Engineer: How does a nanobody grip a site where greasy side chains lie among charged and polar ones, across both helix and strand? The target is a bacterial iron-sulfur cluster assembly protein.

Target sequence: MFDPNKPIVTLTDKAALHVQSLMNKAESDVIGLRVGIKTTGCSGMQYDVQFATEQKPFEDKVEEKGVTLFIDPTAVMFLIGSEMDWQEDKFAARFVFNNPNEIARCGCGESFSVAS

Starting nanobody: QVQLQESGGGLVQAGGSLRLSCTTSGFISSGSVMSWFRQAPGEEREFVGAIILGGGFTDYADSVKGRFTISRDNAKNTFYLQMNSLKTEDTAVYYCARLEYISLSSGYLVWGQGTQVTVSS

Predicted complex (target, then binder):
Amino acid sequence: MFDPNKPIVTLTDKAALHVQSLMNKAESDVIGLRVGIKTTGCSGMQYDVQFATEQKPFEDKVEEKGVTLFIDPTAVMFLIGSEMDWQEDKFAARFVFNNPNEIARCGCGESFSVAS
Amino acid sequence: QVQLQESGGGLVQAGGSLRLSCTTSGFISSGSVMSWFRQAPGEEREFVGAIILGGGFTDYADSVKGRFTISRDNAKNTFYLQMNSLKTEDTAVYYCARLEYISLSSGYLVWGQGTQVTVSS
């Protein structure tokens, strides 16, 4: 559901810390991270994160907790309302997106599908 | 290869304070994340807090906010966990960890050996 007063994607404090960590390691022309979607064989889609040096046409910009994300327009429908978090266990660490519209998730946890 | 060594654990009474140290080997670049975790008997390791080198950003688990502080001595490659107002539920093995990124969205933690903290009533 659309809410014009709410960012398209929110971040936990832990996610914001890890975005800032990547920004501190990045080249000086990097201004944020780009979040998109790419296809995969598991449930059809996977989140994609890249450095951004500019805002591309039709990207949504999220400025929260001191970090900047650019949301690829093809991904907005799949990311709207999601909370970006950083999950860690003894063996692995990664960004996750907790999407309330998600109807399926691959057993690996990186693939998803959504309801419209 | 980064190696981590914790020290400073021990027995302390509830309400007391303790400072843990984590000494690292090798080069540590700006933006690196150092963190503390703990594991009570029969439980999974849980996040305590993290600090970004060179950026000053920290994050803490809700259960320790206001009581625990992470800091760094850049000259000695040493990270500290200052624990104040200790409670019996803080009893655990405390681990220092360093995040190593594999990609912009994933990585793994390099762990120290752990140091026991026991808080008595």

Analyst: Every structure here, and every verdict on binding, is computed rather than measured. Numbering runs sequentially along each chain, without an antibody scheme.

Engineer: What does swapping the binder's tyrosine 101 to serine do?

Analyst: It is predicted to diminish binding sharply. This CDR3 tyrosine hydrogen-bonds to the target's Ser21 and His18 backbone while lying against Leu22, Lys25 and Trp86. Serine yields no reliable pose, probably because it is too short to span those residues.

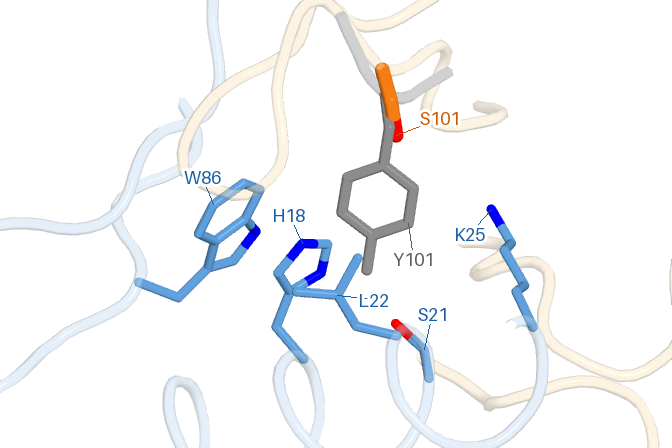
Tyrosine 101 to serine, old side chain gray and new orange, with target residues including Ser21 and Trp86 in blue. In every panel, a dashed line is a polar contact in that particular model; a bond that most other predictions lack is treated as absent in the text.

Engineer: And glycine 31 to tyrosine with tyrosine 101 to asparagine?

Analyst: That design is far less likely to bind, by the model. Gly31 in CDR1 bonds through its backbone to target Ser21. No dependable pose emerges, and either crowding there or losing the Tyr101 ring could be responsible.

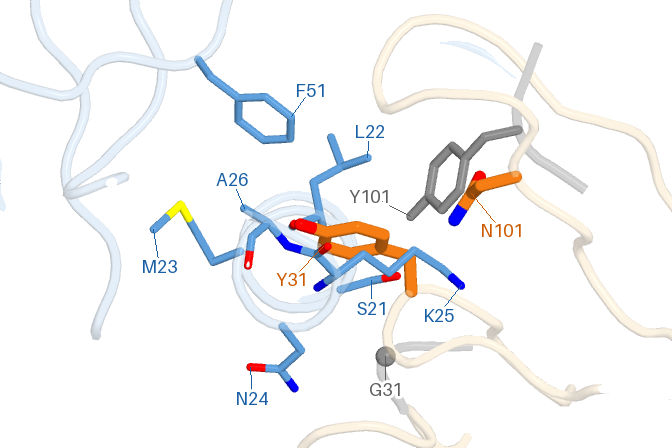
Glycine 31 to tyrosine and tyrosine 101 to asparagine, overlaid on the earlier pose near target Ser21 and Lys25.

Engineer: What about glycine 31 to threonine, phenylalanine 57 to threonine and serine 106 to valine?

Analyst: Predicted binding falls steeply. The original residues meet target Ser21, Gln20 and Arg94, respectively. The replacements all branch near the backbone, which might fit poorly, but their placement is uncertain and their effects inseparable.

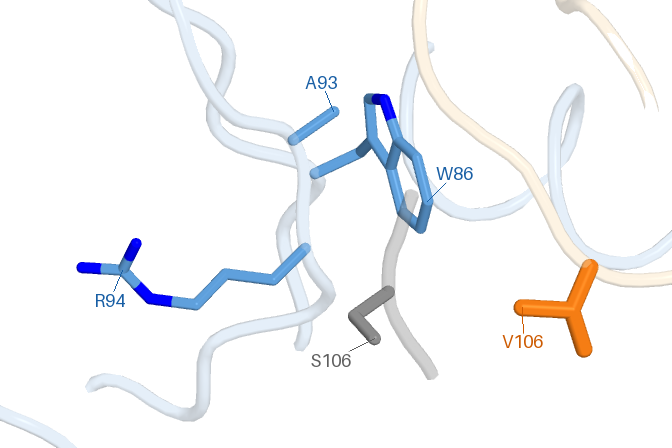
Serine 106 to valine, overlaid on the earlier pose beside target Trp86, Ala93 and Arg94.

Engineer: Isoleucine 52 to serine, alone?

Analyst: The model makes binding much less likely. Ile52 in CDR2 rests on the target's helix at Leu17, Gln20 and Ser21. Serine gives no convincing pose, suggesting that this patch needs a larger, nonpolar partner.

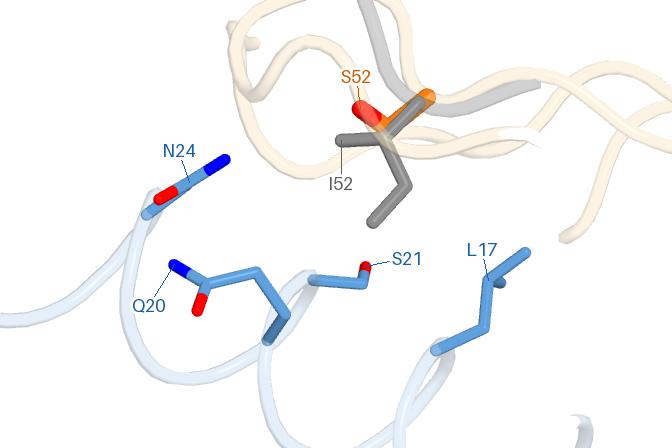
Isoleucine 52 to serine, overlaid on the earlier pose by target Leu17, Gln20 and Ser21.

Engineer: How do valine 33 to serine and serine 106 to glycine fare?

Analyst: They are predicted to diminish binding greatly. Val33 touches target Leu17 and His18, and the binder's Ser106 touches target Arg94. Both swaps plausibly remove contact surface, though no trustworthy pose shows it.

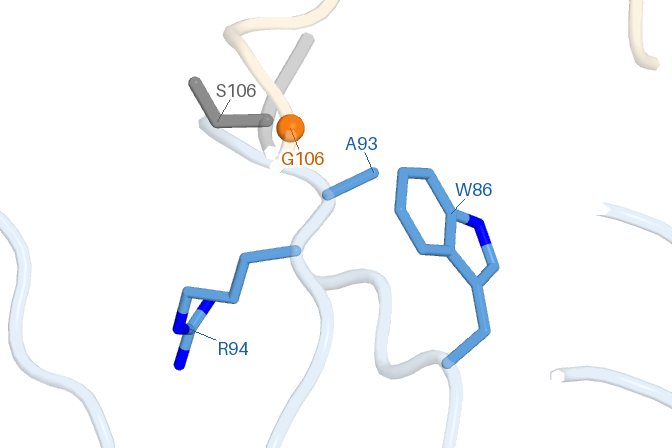
Serine 106 to glycine, with target Trp86, Ala93 and Arg94.

Engineer: Suppose we change phenylalanine 57 to isoleucine and tyrosine 101 to phenylalanine?

Analyst: Binding becomes far less likely in the model, with no settled pose. Phenylalanine keeps the ring at 101 but lacks the hydroxyl, so the bonds to target His18 and Ser21 may matter. The swap at 57, against target Gln20, could also contribute.

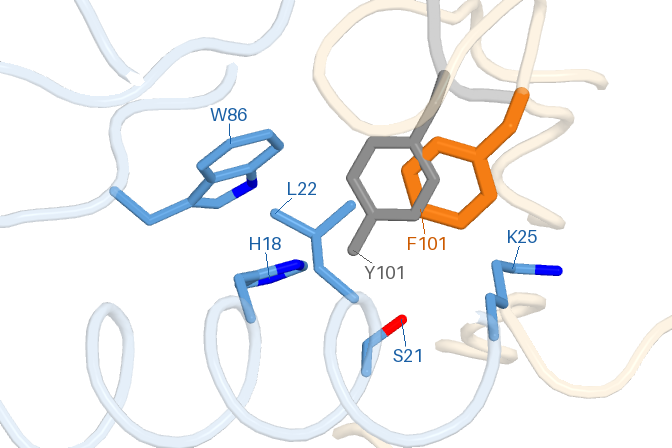
Tyrosine 101 to phenylalanine, overlaid on the earlier pose among target His18, Ser21 and Trp86.

Engineer: What of leucine 53 to valine?

Analyst: It is predicted to boost binding, and replaces the starting design as the running best. Either side chain at this CDR2 position only grazes target Asn24, so the contacts do not explain the gain.

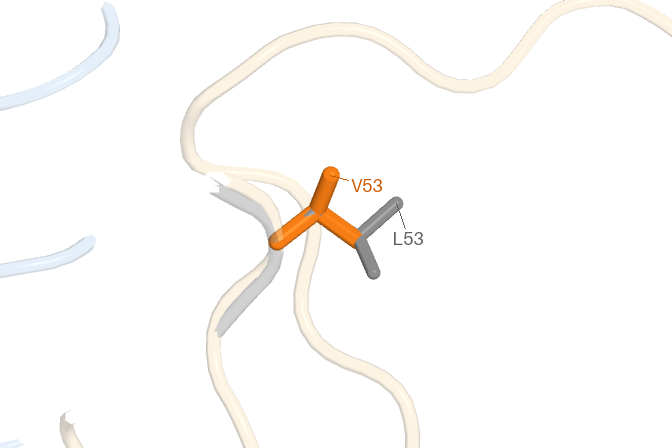
Leucine 53 to valine, with no target residue near enough to draw.

Engineer: On that background, glycine 31 to tyrosine, aspartate 59 to histidine and leucine 104 to glutamine?

Analyst: Expected binding drops heavily, and the pose is unresolved. Replacing Asp59 removes a negative charge near target Asp13. Any relief may be outweighed by bulk at 31, or by a polar amide where Leu104 covered target Val49, Gln50 and Phe51.

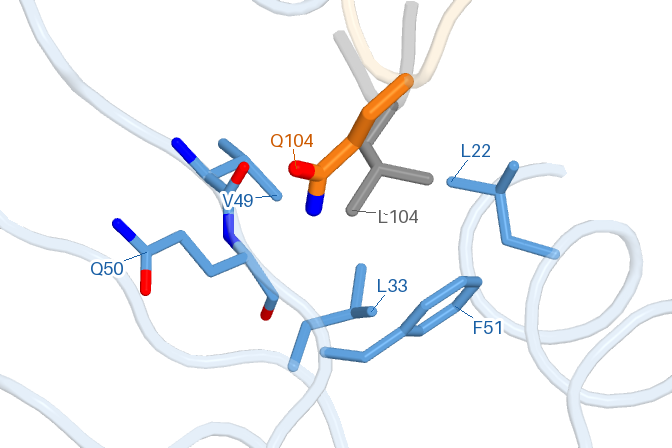
Leucine 104 to glutamine, overlaid on the earlier pose against target Val49, Gln50 and Phe51.

Engineer: Valine 33 to isoleucine with tyrosine 101 to methionine?

Analyst: By the model, this design is much less likely to bind and has no clear placement. Isoleucine adds bulk where Val33 meets target Leu17, while methionine lacks tyrosine's ring and hydroxyl. Hydrophobic character alone seems insufficient.

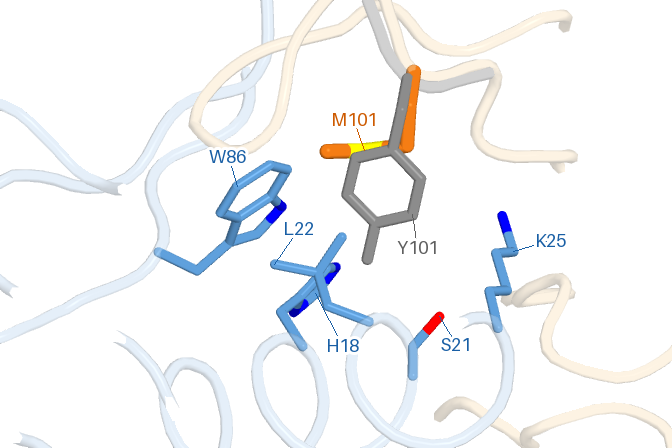
Tyrosine 101 to methionine, with target Ser21, Leu22 and Trp86.

Engineer: What does glycine 31 to isoleucine do by itself?

Analyst: It greatly diminishes predicted binding, leaving no credible pose. Glycine's small size or flexibility probably lets its backbone reach target Ser21.

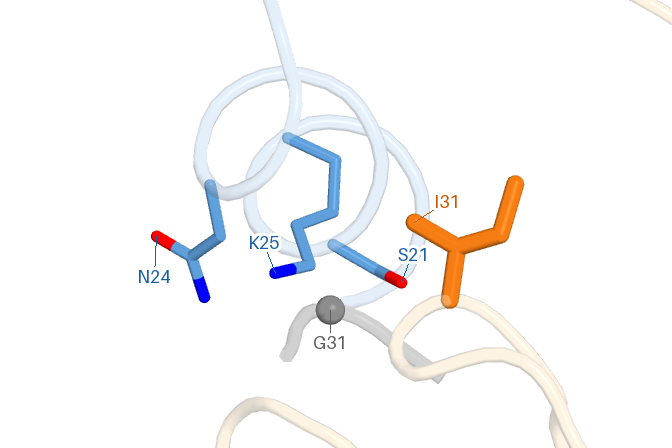
Glycine 31 to isoleucine, beside target Ser21, Asn24 and Lys25.

Engineer: And phenylalanine 57 to serine, aspartate 59 to glutamine and leucine 109 to phenylalanine?

Analyst: This design is more likely to bind, by the model, and becomes the running best. Gln59 keeps contact with target Asp13 without the like charge. Phe109 in CDR3 retains target Glu88 and also reaches Ala93. Ser57 gives up target Gln20 and merely brushes Leu17. Less repulsion and broader packing are plausible causes, but neither is isolated.

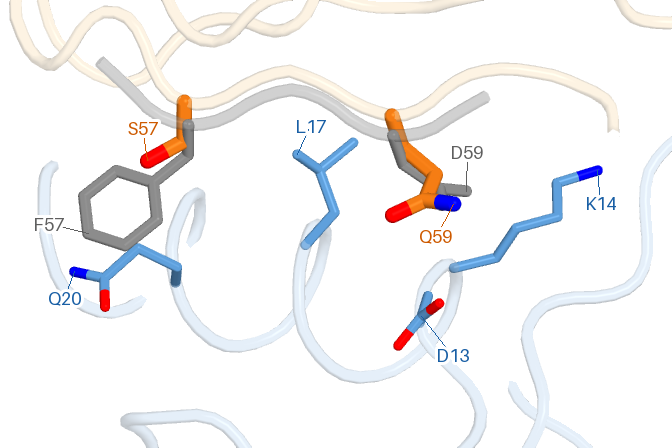
Aspartate 59 to glutamine and phenylalanine 57 to serine, with target Asp13, Leu17 and Gln20.

Engineer: From there, serine 32 to glutamate, serine 57 to threonine and tyrosine 101 to asparagine?

Analyst: A large loss of binding is predicted, with no firm pose. Ser32 hydrogen-bonds to target Lys25 in the running best, so glutamate might offer a charge pair. Position 57 has little contact to lose. Removing Tyr101 is again a suspect, though the swaps cannot be separated.

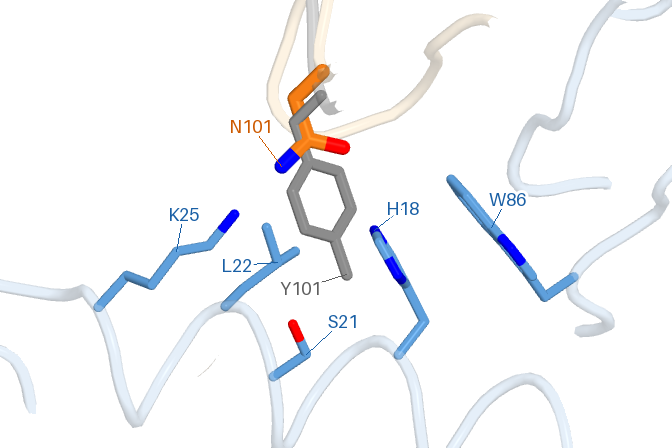
Tyrosine 101 to asparagine, with target Ser21, Lys25 and Trp86.

Engineer: How about isoleucine 28 to leucine and isoleucine 52 to leucine?

Analyst: Together they are predicted to boost binding, and both join the running best. Position 28 has no lasting target contact either way, and Leu52 covers the same target Leu17, Gln20 and Ser21. Elsewhere, the binder's Ser30 gains a backbone bond to target Asn24 and framework Phe47 meets target Glu88, while binder Ser29 and Ser32 lose bonds to target Lys25. A subtle resettling may explain the gain.

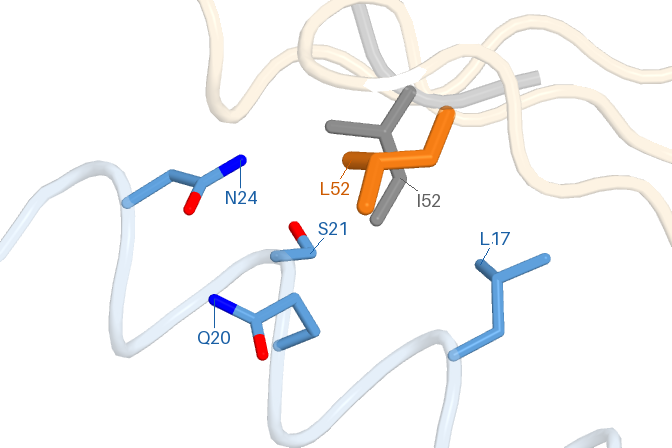
Isoleucine 52 to leucine, against target Leu17, Gln20 and Ser21.

Engineer: Then glycine 31 to aspartate, leucine 52 to serine and glycine 107 to tyrosine?

Analyst: Modelled binding is greatly diminished, and no pose is reliable. Serine at 52 has already fared badly alone. Both glycines make backbone bonds, to target Ser21 and Ala93 respectively, which added side chains might disturb.

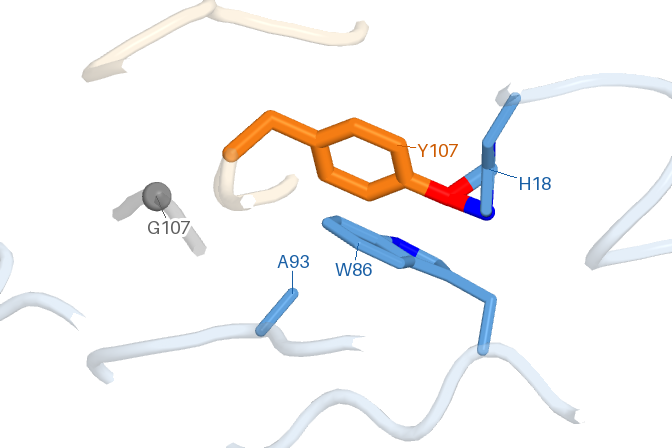
Glycine 107 to tyrosine, near target His18, Trp86 and Ala93.

Engineer: What follows from serine 105 to tryptophan, glycine 107 to isoleucine and phenylalanine 109 to lysine?

Analyst: The design is far less likely to bind, by the model. Positions 105 and 107 lose their backbone bonds to target Phe95 and Ala93, and Trp105 scarcely reaches target Val49. The binder's Tyr101 trades its bond to target Ser21 for one to His18. Ile107 does lean on target Trp86 and Ala93, and binder Lys109 and Glu100 form salt bridges with target Glu88 and Lys25. These gains apparently cannot replace the strand-like pairing.

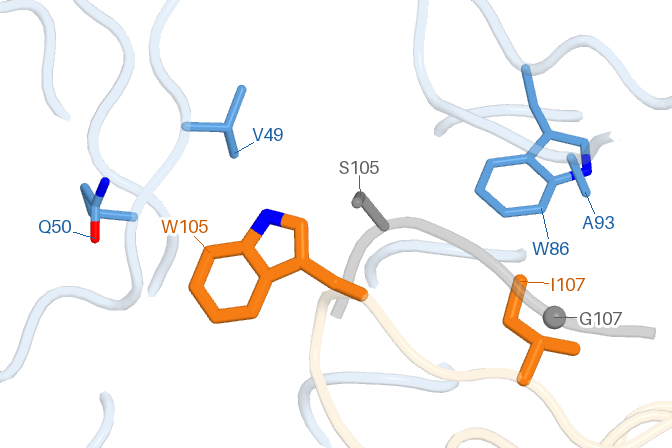
Serine 105 to tryptophan and glycine 107 to isoleucine, the old binder overlaid on the new pose, near target Val49, Trp86 and Ala93.

Engineer: And serine 30 to isoleucine, serine 105 to threonine and glycine 107 to serine?

Analyst: They are predicted to diminish binding substantially. Ile30 preserves the contacts with target Asn24, and Ser107 keeps its backbone bond to target Ala93 and adds another hydrogen bond there. However, Thr105 loses the backbone bond to target Phe95, while binder Tyr101 and Ser106 come away from target Trp86 and Arg94. CDR3 may sit less snugly.

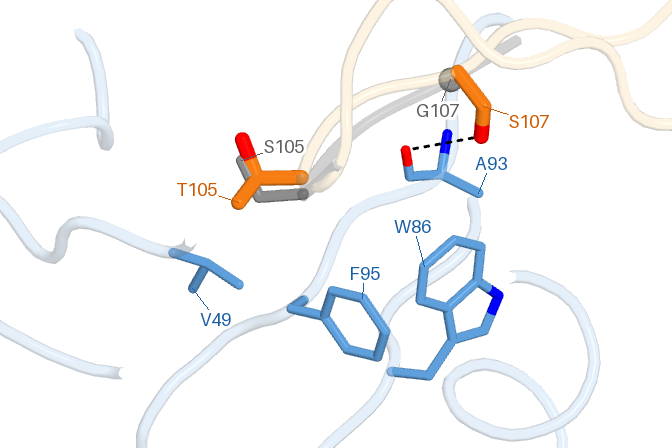
Serine 105 to threonine and glycine 107 to serine, with target Val49, Ala93 and Phe95.

Engineer: Which design comes out best overall?

Analyst: The one carrying Leu28, Leu52, Val53, Ser57, Gln59 and Phe109, which the model finds far more likely to bind than the start.

Its sequence: QVQLQESGGGLVQAGGSLRLSCTTSGFLSSGSVMSWFRQAPGEEREFVGAILVGGGSTQYADSVKGRFTISRDNAKNTFYLQMNSLKTEDTAVYYCARLEYISLSSGYFVWGQGTQVTVSS

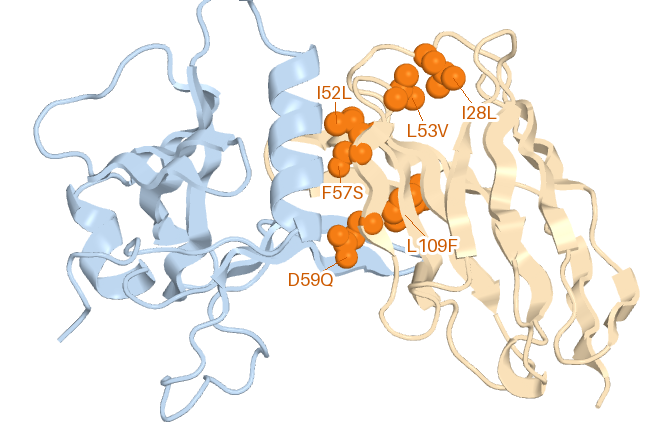
The final complex, target pale blue and binder pale orange, with side chains changed from the start as orange spheres.

Engineer: So what does this target want from a binder?

Analyst: Along the target's helix, the predictions favor tyrosine at binder position 101, reaching from target Ser21 to Trp86, with glycine at 31 and aliphatic side chains at 33 and 52. Along the strands, they favor a binder with Leu104 for packing and Ser105 and Gly107 for backbone pairing. Neutral Gln59 beside target Asp13 and an aromatic ring at binder position 109 also appear suitable. Of these, only 31, 52 and 101 have evidence from single swaps. The predictions argue against bulk at 31, serine at 52, replacing Tyr101, and giving up CDR3 backbone bonds for new side-chain contacts.